# A helical minibinder on the surface of a bacterial phosphatase

The surface covered by this binder is mostly loop: an exposed run of isoleucine, valine, leucine, phenylalanine and proline, bordered by glutamates, glutamines and lysines. It belongs to a phosphotyrosine protein phosphatase from Eubacteriales. All structures and binding effects described here are predicted by computation, and none has been measured.

Target sequence: MKQYNRILFVAENGTCRAPMAAGILGEYVLKHPVEIGARGMIVLFPEPLNQKAEAVMISNGINLEGYMSAQLTEEDFTEDTLVLVMEHAQLEKILEKYERANPENVYVLTELVGDELEILDPYGGSLQAYGLCYETMRKTIKKLVTLLNEESNEGSGEN

Starting binder, 86 residues: SEFLAAYGALSPEQRRALSALRSETAAVVKAFFDGGEHAELQAEIDNDDSPFMVDVREKYGKIVGQERLPVFVAELVKFRRGLIAQ

Folding the sequences together gives this model.
């Protein structure tokens, strides 16, 4: 995997999974800093973080005050940007719909780090469902950080 | 921006209702895309008297009020046009 300057997390409406993932990754100090963002597949207007998602994030010491959802657009697809979706169906839709989406730069988050399961939408669920979503995402993001830091160290194989 | 000020003026109850309604609207939009009906959705959005836009104004107006409604409609049209033009 090449080195990226930006990582965009993408979920369905951009008010839960994507900003939670961005917030979790943002707590790490990477060897090569990246811009971190969140987008929704279908965003009709900007909205703040889902209330249950916000409660879970605050309880884990992560403050996303000021977050507002944003629509995924063609301009988001650059060779410097890694796009990470939550579900395989979202990956398929992006590759079908966005002309600038390069398959080498778009992945299902869990598949990129070698996990088998997708991160499913907790919308409409209990606070516990949002908490489980957070814990799954936290474990997945920890693996992503390891992968990103290995990419930053790829020069070790050159010697 | 004018939209962010309008959104900030909503009560927590209005925001919850708006989020639920947005979910319903997004499902309709998704159905158009899944059916390959991008041109049909564009035609609906570009026509203020279309069934889609009439429904949007009626439902969103009940939540945000008629004074704020134009700001929300404008934002919805702006995001949808960018998505459809692909």
């Amino acid at each position: 995997m090449k080195q990226y300057n930006r990582i965009l997390f993408v979920a369905e409406n951009g008010t839960c999974r994507a900003p939670m993932a961005a917030g979790i990754l943002g707590e790490y100090v990477l060897k090569h800093p990246v811009e971190i963002g969140a987008r929704g597949m279908i965003v009709l207007f900007p909205e703040p973080l889902n209330q249950k998602a916000e409660a879970v994030m605050i309880s884990n010491g992560i403050n996303l005050e000021g977050y507002m959802s944003a629509q995924l657009t063609e301009e988001d697809f650059t060779e410097d940007t890694l796009v990470l979706v939550m579900e395989h169906a979202q990956l398929e839709k992006i590759l079908e719909k966005y002309e600038r989406a390069n398959p080498e730069n778009v992945y299902v988050l869990t598949e990129l780090v070698g996990d088998e399961l997708e991160i499913l939408d907790p919308y409409g669920g209990s606070l516990q469902a949002y908490g489980l979503c957070y814990e799954t995402m936290r474990k997945t993001i920890k693996k992503l950080v390891t992968l990103l830091n290995e990419e930053s160290n790829e020069g070790s194989g050159e010697n | 921006s004018e939209f962010l000020a309008a959104y900030g003026a909503l009560s927590p109850e209005q925001r919850r209702a708006l989020s639920a309604l947005r979910s319903e609207t997004a499902a309709v939009v998704k159905a158009f895309f899944d059916g390959g009906e991008h041109a049909e959705l564009q035609a609906e959005i570009d026509n203020d008297d279309s069934p889609f836009m009439v429904d949007v104004r009626e439902k969103y107006g009940k939540i945000v009020g008629q004074e704020r409604l134009p700001v929300f409609v404008a934002e919805l049209v702006k995001f949808r046009r960018g998505l459809i033009a692909q």

At the start, binder helices 1, 2, 4 and 5 surround the target's hydrophobic loop, I42 to P46. Binder R22 and D34 form salt bridges with target E47 and K93, respectively. Each round alters the reference, meaning the best design so far. Target residues are always identified as such; all others belong to the binder.

## Round 1: L4F, R22H, Q86Y

L4F, R22H and Q86Y together are strongly disfavored by the calculation. In the reference, L4 lies against target M68 and Q86 against target E74, while R22 spans target N13, L44 and F45 and pairs with target E47. The variant cannot be placed reliably. Histidine is shorter than arginine and mostly neutral, so a lost salt bridge is plausible, though the changes cannot be separated.

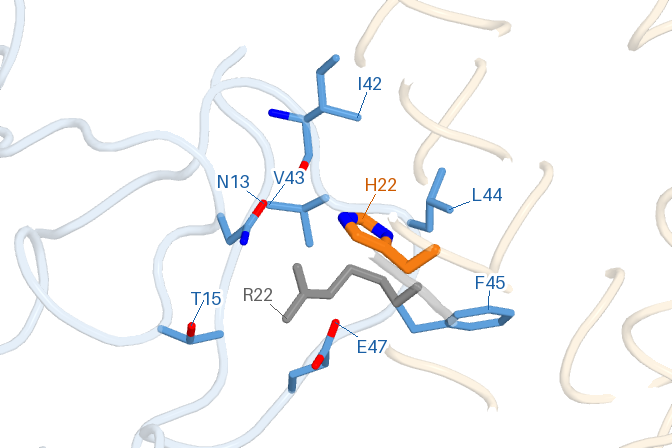
R22H beside target N13, L44, F45 and E47, with the old side chain gray, the new one orange and target residues blue. Each close-up shows one of several predicted models, with close polar atoms joined by dashes; only those that persist from model to model count as bonds in the text.

## Round 2: E13A, L18A, A26E

The combination of E13A, L18A and A26E scores far below the reference. All three lie in helix 2, where L18 meets target F45, A26 meets target I42 and E13 has no lasting contact. No dependable arrangement emerges for the variant. Trimming leucine may remove nonpolar cover, and glutamate may bring an unpaired charge against the hydrophobic loop.

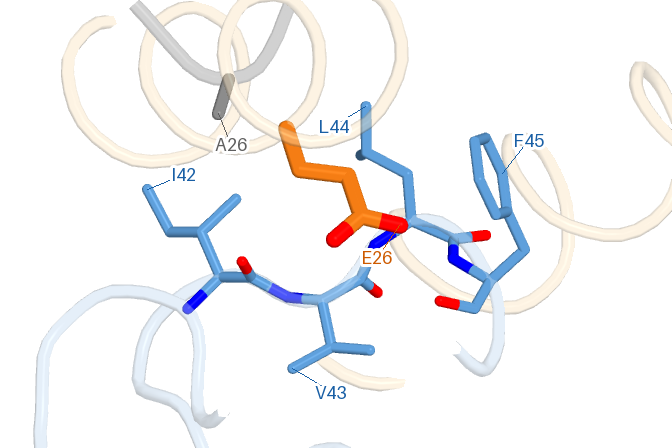
A26E, overlaid on the reference pose, near target I42, V43, L44 and F45.

## Round 3: F33L, Q42L, F79N

With F33L, Q42L and F79N, the modelled interaction gets much weaker. Beforehand, F79 in helix 5 rests on target L44, P46 and Q71, F33 grazes target K97, and Q42 makes no consistent contact. The variant's position is uncertain, so the contacts cannot show which change, or combination, is responsible.

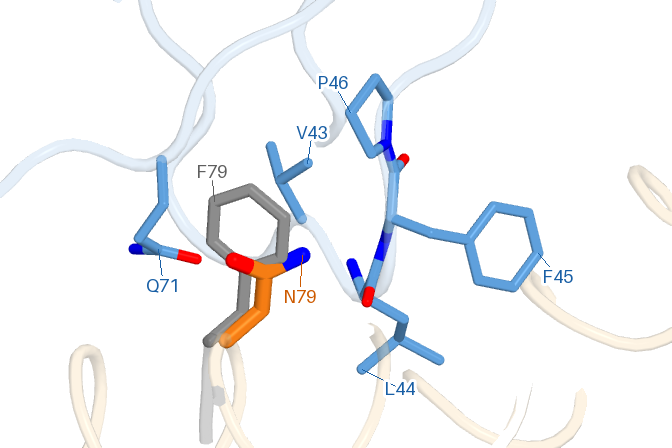
F79N, overlaid on the reference pose, with target L44, F45, P46 and Q71.

## Round 4: D34E, E75I

D34E and E75I are predicted to destabilize the complex severely. In the reference, D34 pairs with target K93, and E75 in helix 5 lies along target F45 and P46. The variant has no trustworthy docking geometry. A longer acid could misalign the salt bridge, and branched isoleucine could fit poorly where flexible glutamate lay, but neither idea is tested alone.

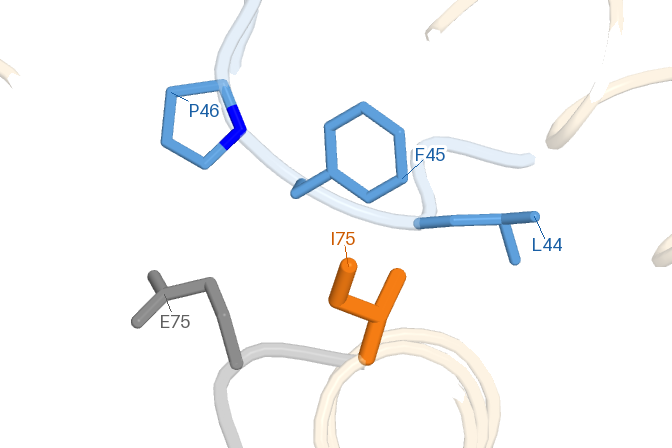
E75I, superimposed on the reference pose, beside target L44, F45 and P46.

## Round 5: R16N, L18Y, A26W

The calculation heavily disfavors R16N, L18Y and A26W, and the starting design remains the reference. R16 has no persistent partner, whereas L18 and A26 touch target F45 and I42, respectively. Large aromatic rings at these helix 2 sites may crowd the loop, although the variant yields no reliable structure to confirm it.

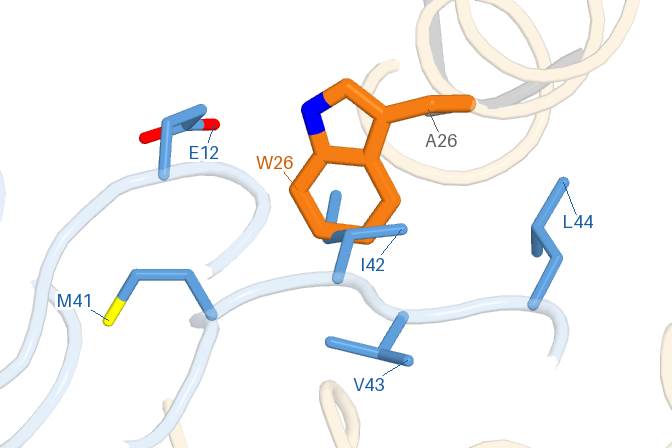
A26W, superimposed on the reference pose, near target E12, M41, I42 and L44.

## Round 6: R16V, L76I, F79N

With R16V, L76I and F79N, the modelled interaction gets much stronger, and this variant becomes the reference. N79 gives up phenylalanine's contacts with target P46 and Q71, but stays against target L44 and hydrogen-bonds to its backbone. I76 reaches target F45 as well as L44, while V16 only brushes target Q51.

Even a hydrophobic loop has polar backbone groups, and a small amide can satisfy one. F79N also appears in the disfavored round 3, however, so any benefit seems to depend on the accompanying changes.

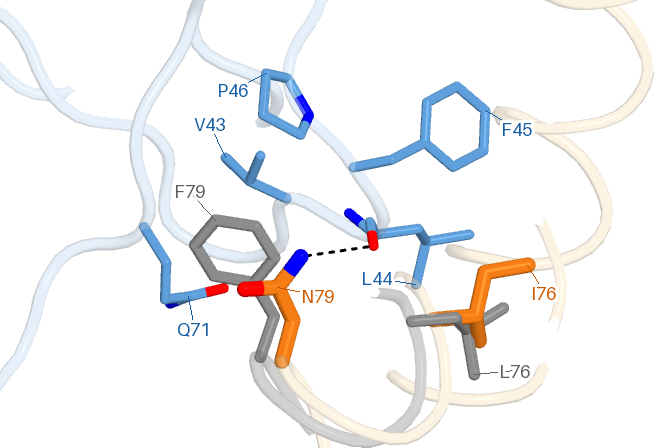
F79N and L76I with target V43, L44, F45, P46 and Q71.

## Round 7: L4Y, N79D

L4Y with N79D scores far below the new reference. L4 only skims target P46 and M68, while N79 holds the hydrogen bond to target L44. The variant cannot be positioned with confidence. Aspartate has nearly the shape of asparagine but is charged and lacks its hydrogen-bond donor, which could be costly here. The larger residue at position 4 may also contribute.

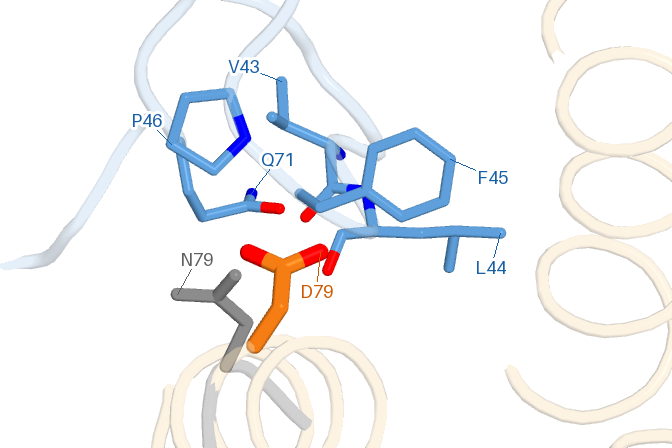
N79D, overlaid on the reference pose, beside target L44, F45, P46 and Q71.

## Round 8: A26T, I76E, N79E

A26T, I76E and N79E are predicted to destabilize the complex greatly. In the reference, A26 lightly touches target I42 and L44, I76 covers target L44 and F45, and N79 bonds to the loop backbone. No credible placement is found for the variant. Two carboxylates facing nonpolar side chains would probably have to shed water without finding compensating partners.

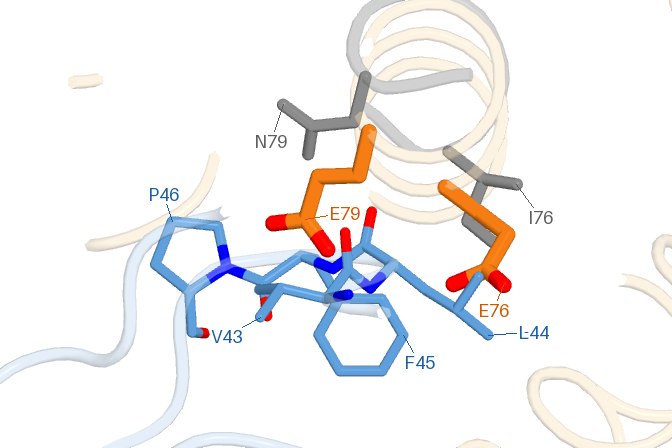
N79E and I76E, superimposed on the reference pose, with target V43, L44, F45 and P46.

## Round 9: F33Y, Q86L

F33Y and Q86L are favored by the calculation, and both pass into the reference. Where F33 had only glancing contact with target K93 and K97, Y33 rests on target I42 and makes a backbone hydrogen bond to target K93. At the C-terminus, L86 leaves target E74 and just reaches target E99. The added contacts suggest that position 33 supplies the gain, though it is not isolated.

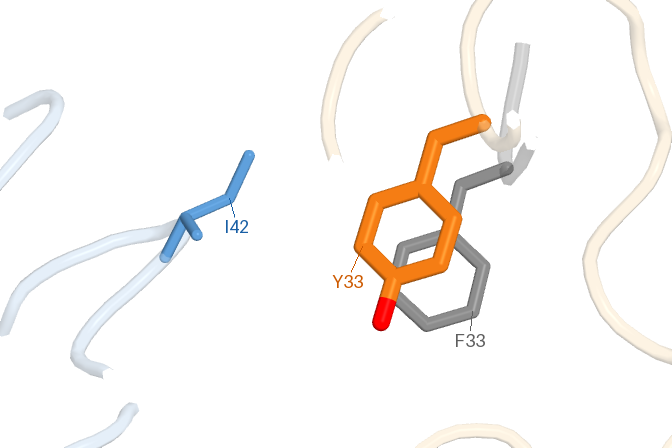
F33Y next to target I42.

## Round 10: R80I, L86Q

The pair R80I and L86Q scores above the reference and is carried forward. I80 in helix 5 settles against target L44, replacing arginine's contact with target I42 and hydrogen bond to target Q71. The restored Q86 hydrogen-bonds to the backbone of target L72 and E74, lies against target T73 and Y98, and also bonds to that tyrosine.

Elsewhere, K30 gains a salt bridge with target E12, and Y33 shifts from target I42 to K97. Packing is lost between L4 and target M68, and between H38 and target K97. The advantage may come from this broader adjustment as much as from either side chain.

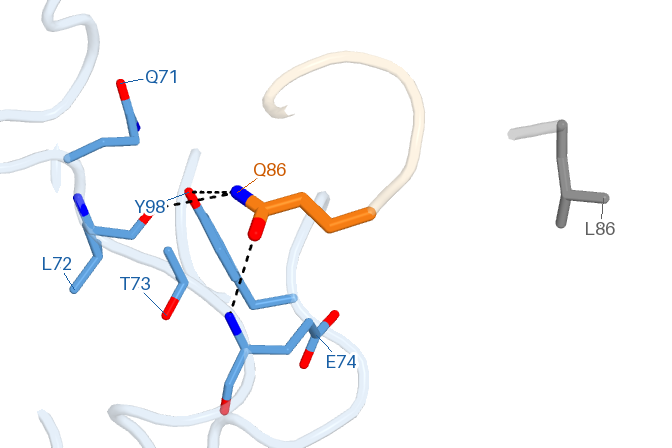
L86Q, with the previous binder overlaid on the new pose, among target L72, T73, E74 and Y98.

## Round 11: F3W, R22T, Y33E

After F3W, R22T and Y33E, the modelled interaction gets far weaker. W3 retains the contacts with target F45 and P46, and E33 forms a salt bridge with target K97. T22 touches target L44 and E47 but loses arginine's charge pairing and its reach to target N13 and F45. The links from K30 to target E12 and from H38 to target K97 also disappear. The new salt bridge and some added packing on the loop apparently cannot repay these losses.

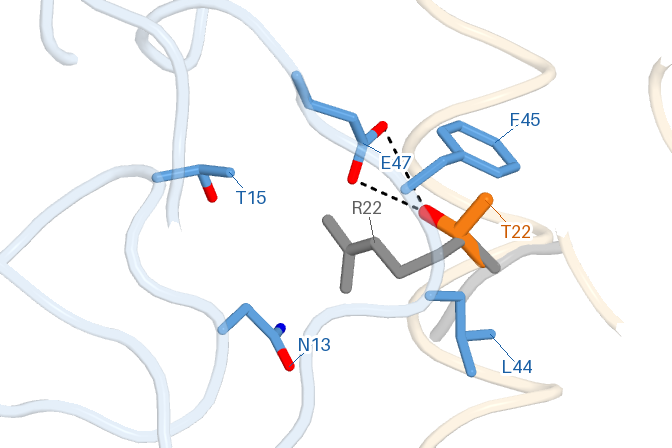
R22T with target N13, T15, L44, F45 and E47.

## Round 12: F32Y, Y33L, E37Q

F32Y, Y33L and E37Q score about level with the reference, which is retained. Positions 32 and 37 have no lasting target contact before or after. L33 loses tyrosine's contacts with target K97, and H38 loses its hydrogen bond to the same lysine. These peripheral interactions seem dispensable in this setting.

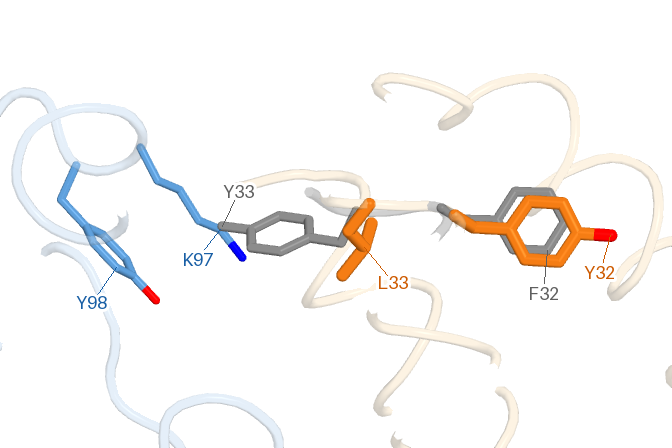
Y33L and F32Y near target K97 and Y98.

## Round 13: T25Y, G36D

T25Y and G36D are disfavored by the calculation. T25 in helix 2 fits against target L44, which the bulkier Y25 hardly touches. In the following loop, D36 gains a salt bridge with target K97 as H38 loses its hydrogen bond there. As in round 11, an added charge pair with this lysine appears unable to offset losses elsewhere.

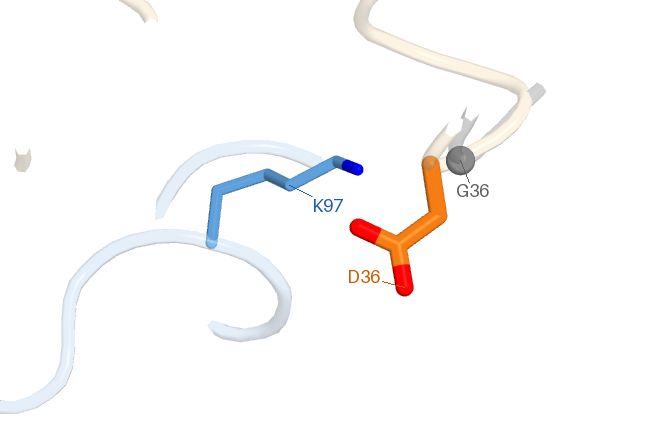
G36D beside target K97.

## Round 14: L4P, R22P, I76V

Together, L4P, R22P and I76V are predicted to destabilize the complex sharply. V76 still meets target F45, but P4 loses a faint contact with target M68, and P22 keeps none of arginine's interactions, including the salt bridge to target E47. Proline also lacks the backbone NH used in helical hydrogen bonding, so helices 1 and 2 may be disturbed.

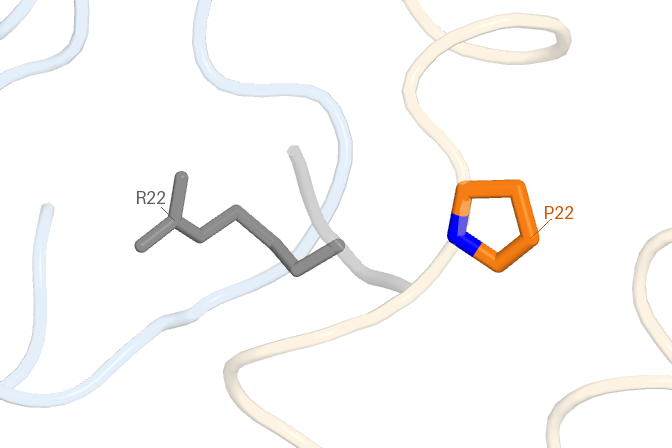
R22P, with the previous binder overlaid on the new pose and no target residue near enough to draw.

## Round 15: A20P, D55E

A20P and D55E leave the modelled interaction essentially unchanged, and neither is kept. Position 20 grazes target Y123 with either side chain, and position 55 in helix 4 has no regular partner. The salt bridge from D34 to target K93 is lost with little net effect, which makes that bridge alone a doubtful explanation for round 4.

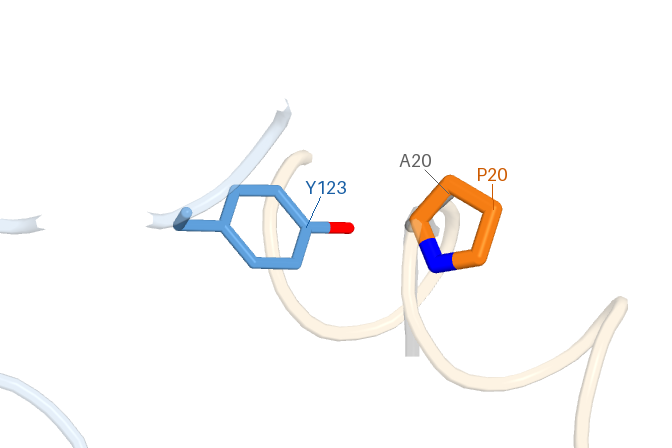
A20P near target Y123.

## Round 16: E2D, I80V

The calculation is indifferent to E2D with I80V, so the reference stands. Neither acid at position 2 engages the target steadily. Valine, one carbon smaller than isoleucine, retains only a light touch on target L44, suggesting some latitude in size at position 80.

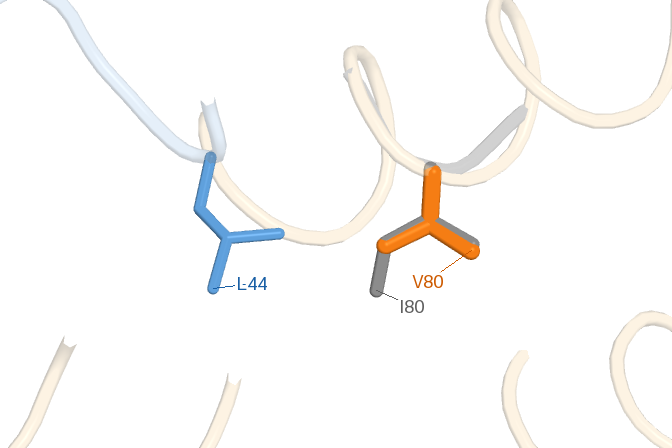
I80V beside target L44.

## Round 17: F3L, P12N, N79K

The variant carrying F3L, P12N and N79K scores far below the reference. L3 keeps target P46 but no longer reaches target F45. K79 remains against target L44 without the backbone hydrogen bond, while N12 gains a hydrogen bond to target Q51. Reduced aromatic packing and a charge beside the hydrophobic loop are both plausible causes.

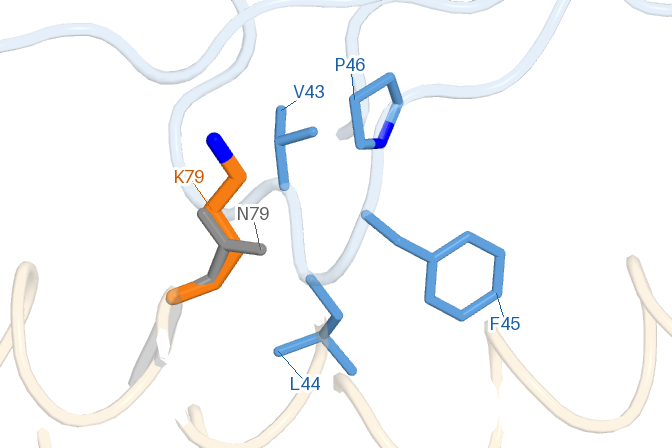
N79K with target V43, L44, F45 and P46.

## The resulting design

The best design is the one from round 10, which scores far above the start and has a confidently predicted interface. It carries R16V, F33Y, L76I, F79N and R80I, with position 86 back at its original glutamine.

Final sequence: SEFLAAYGALSPEQRVALSALRSETAAVVKAFYDGGEHAELQAEIDNDDSPFMVDVREKYGKIVGQERLPVFVAEIVKNIRGLIAQ

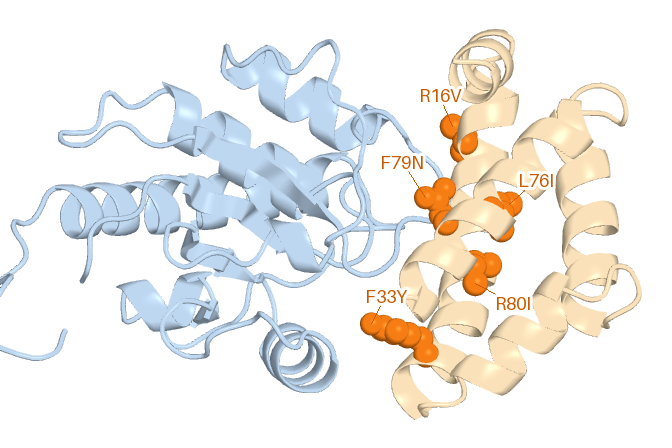
The whole final complex, with the target pale blue, the binder pale orange and side chains that differ from the start as orange spheres.

## What this target wants from a binder

The predictions favor a close enclosure of target L44, F45 and P46. F3, L18, Y60, E75 and I76 surround the target phenylalanine with rings and aliphatic segments, while the compact T25 and I80 meet the target leucine. Position 79 appears best served by a small neutral amide that bonds to the loop backbone. Every variant with a charge there is strongly disfavored, although each carries other changes too.

At position 22, the favored designs keep arginine, which both covers the loop and pairs with target E47. Around the rim, they pair K30 with target E12 and use the amide of Q86 to engage target L72, E74 and Y98. Contacts with target K93 and K97 seem more negotiable.

Because the changes come in groups, the cautions are inferences. The calculations argue against replacing R22, placing charge at 76 or 79, markedly resizing 18, adding bulk at 25 or 26, and trading central packing for a peripheral salt bridge.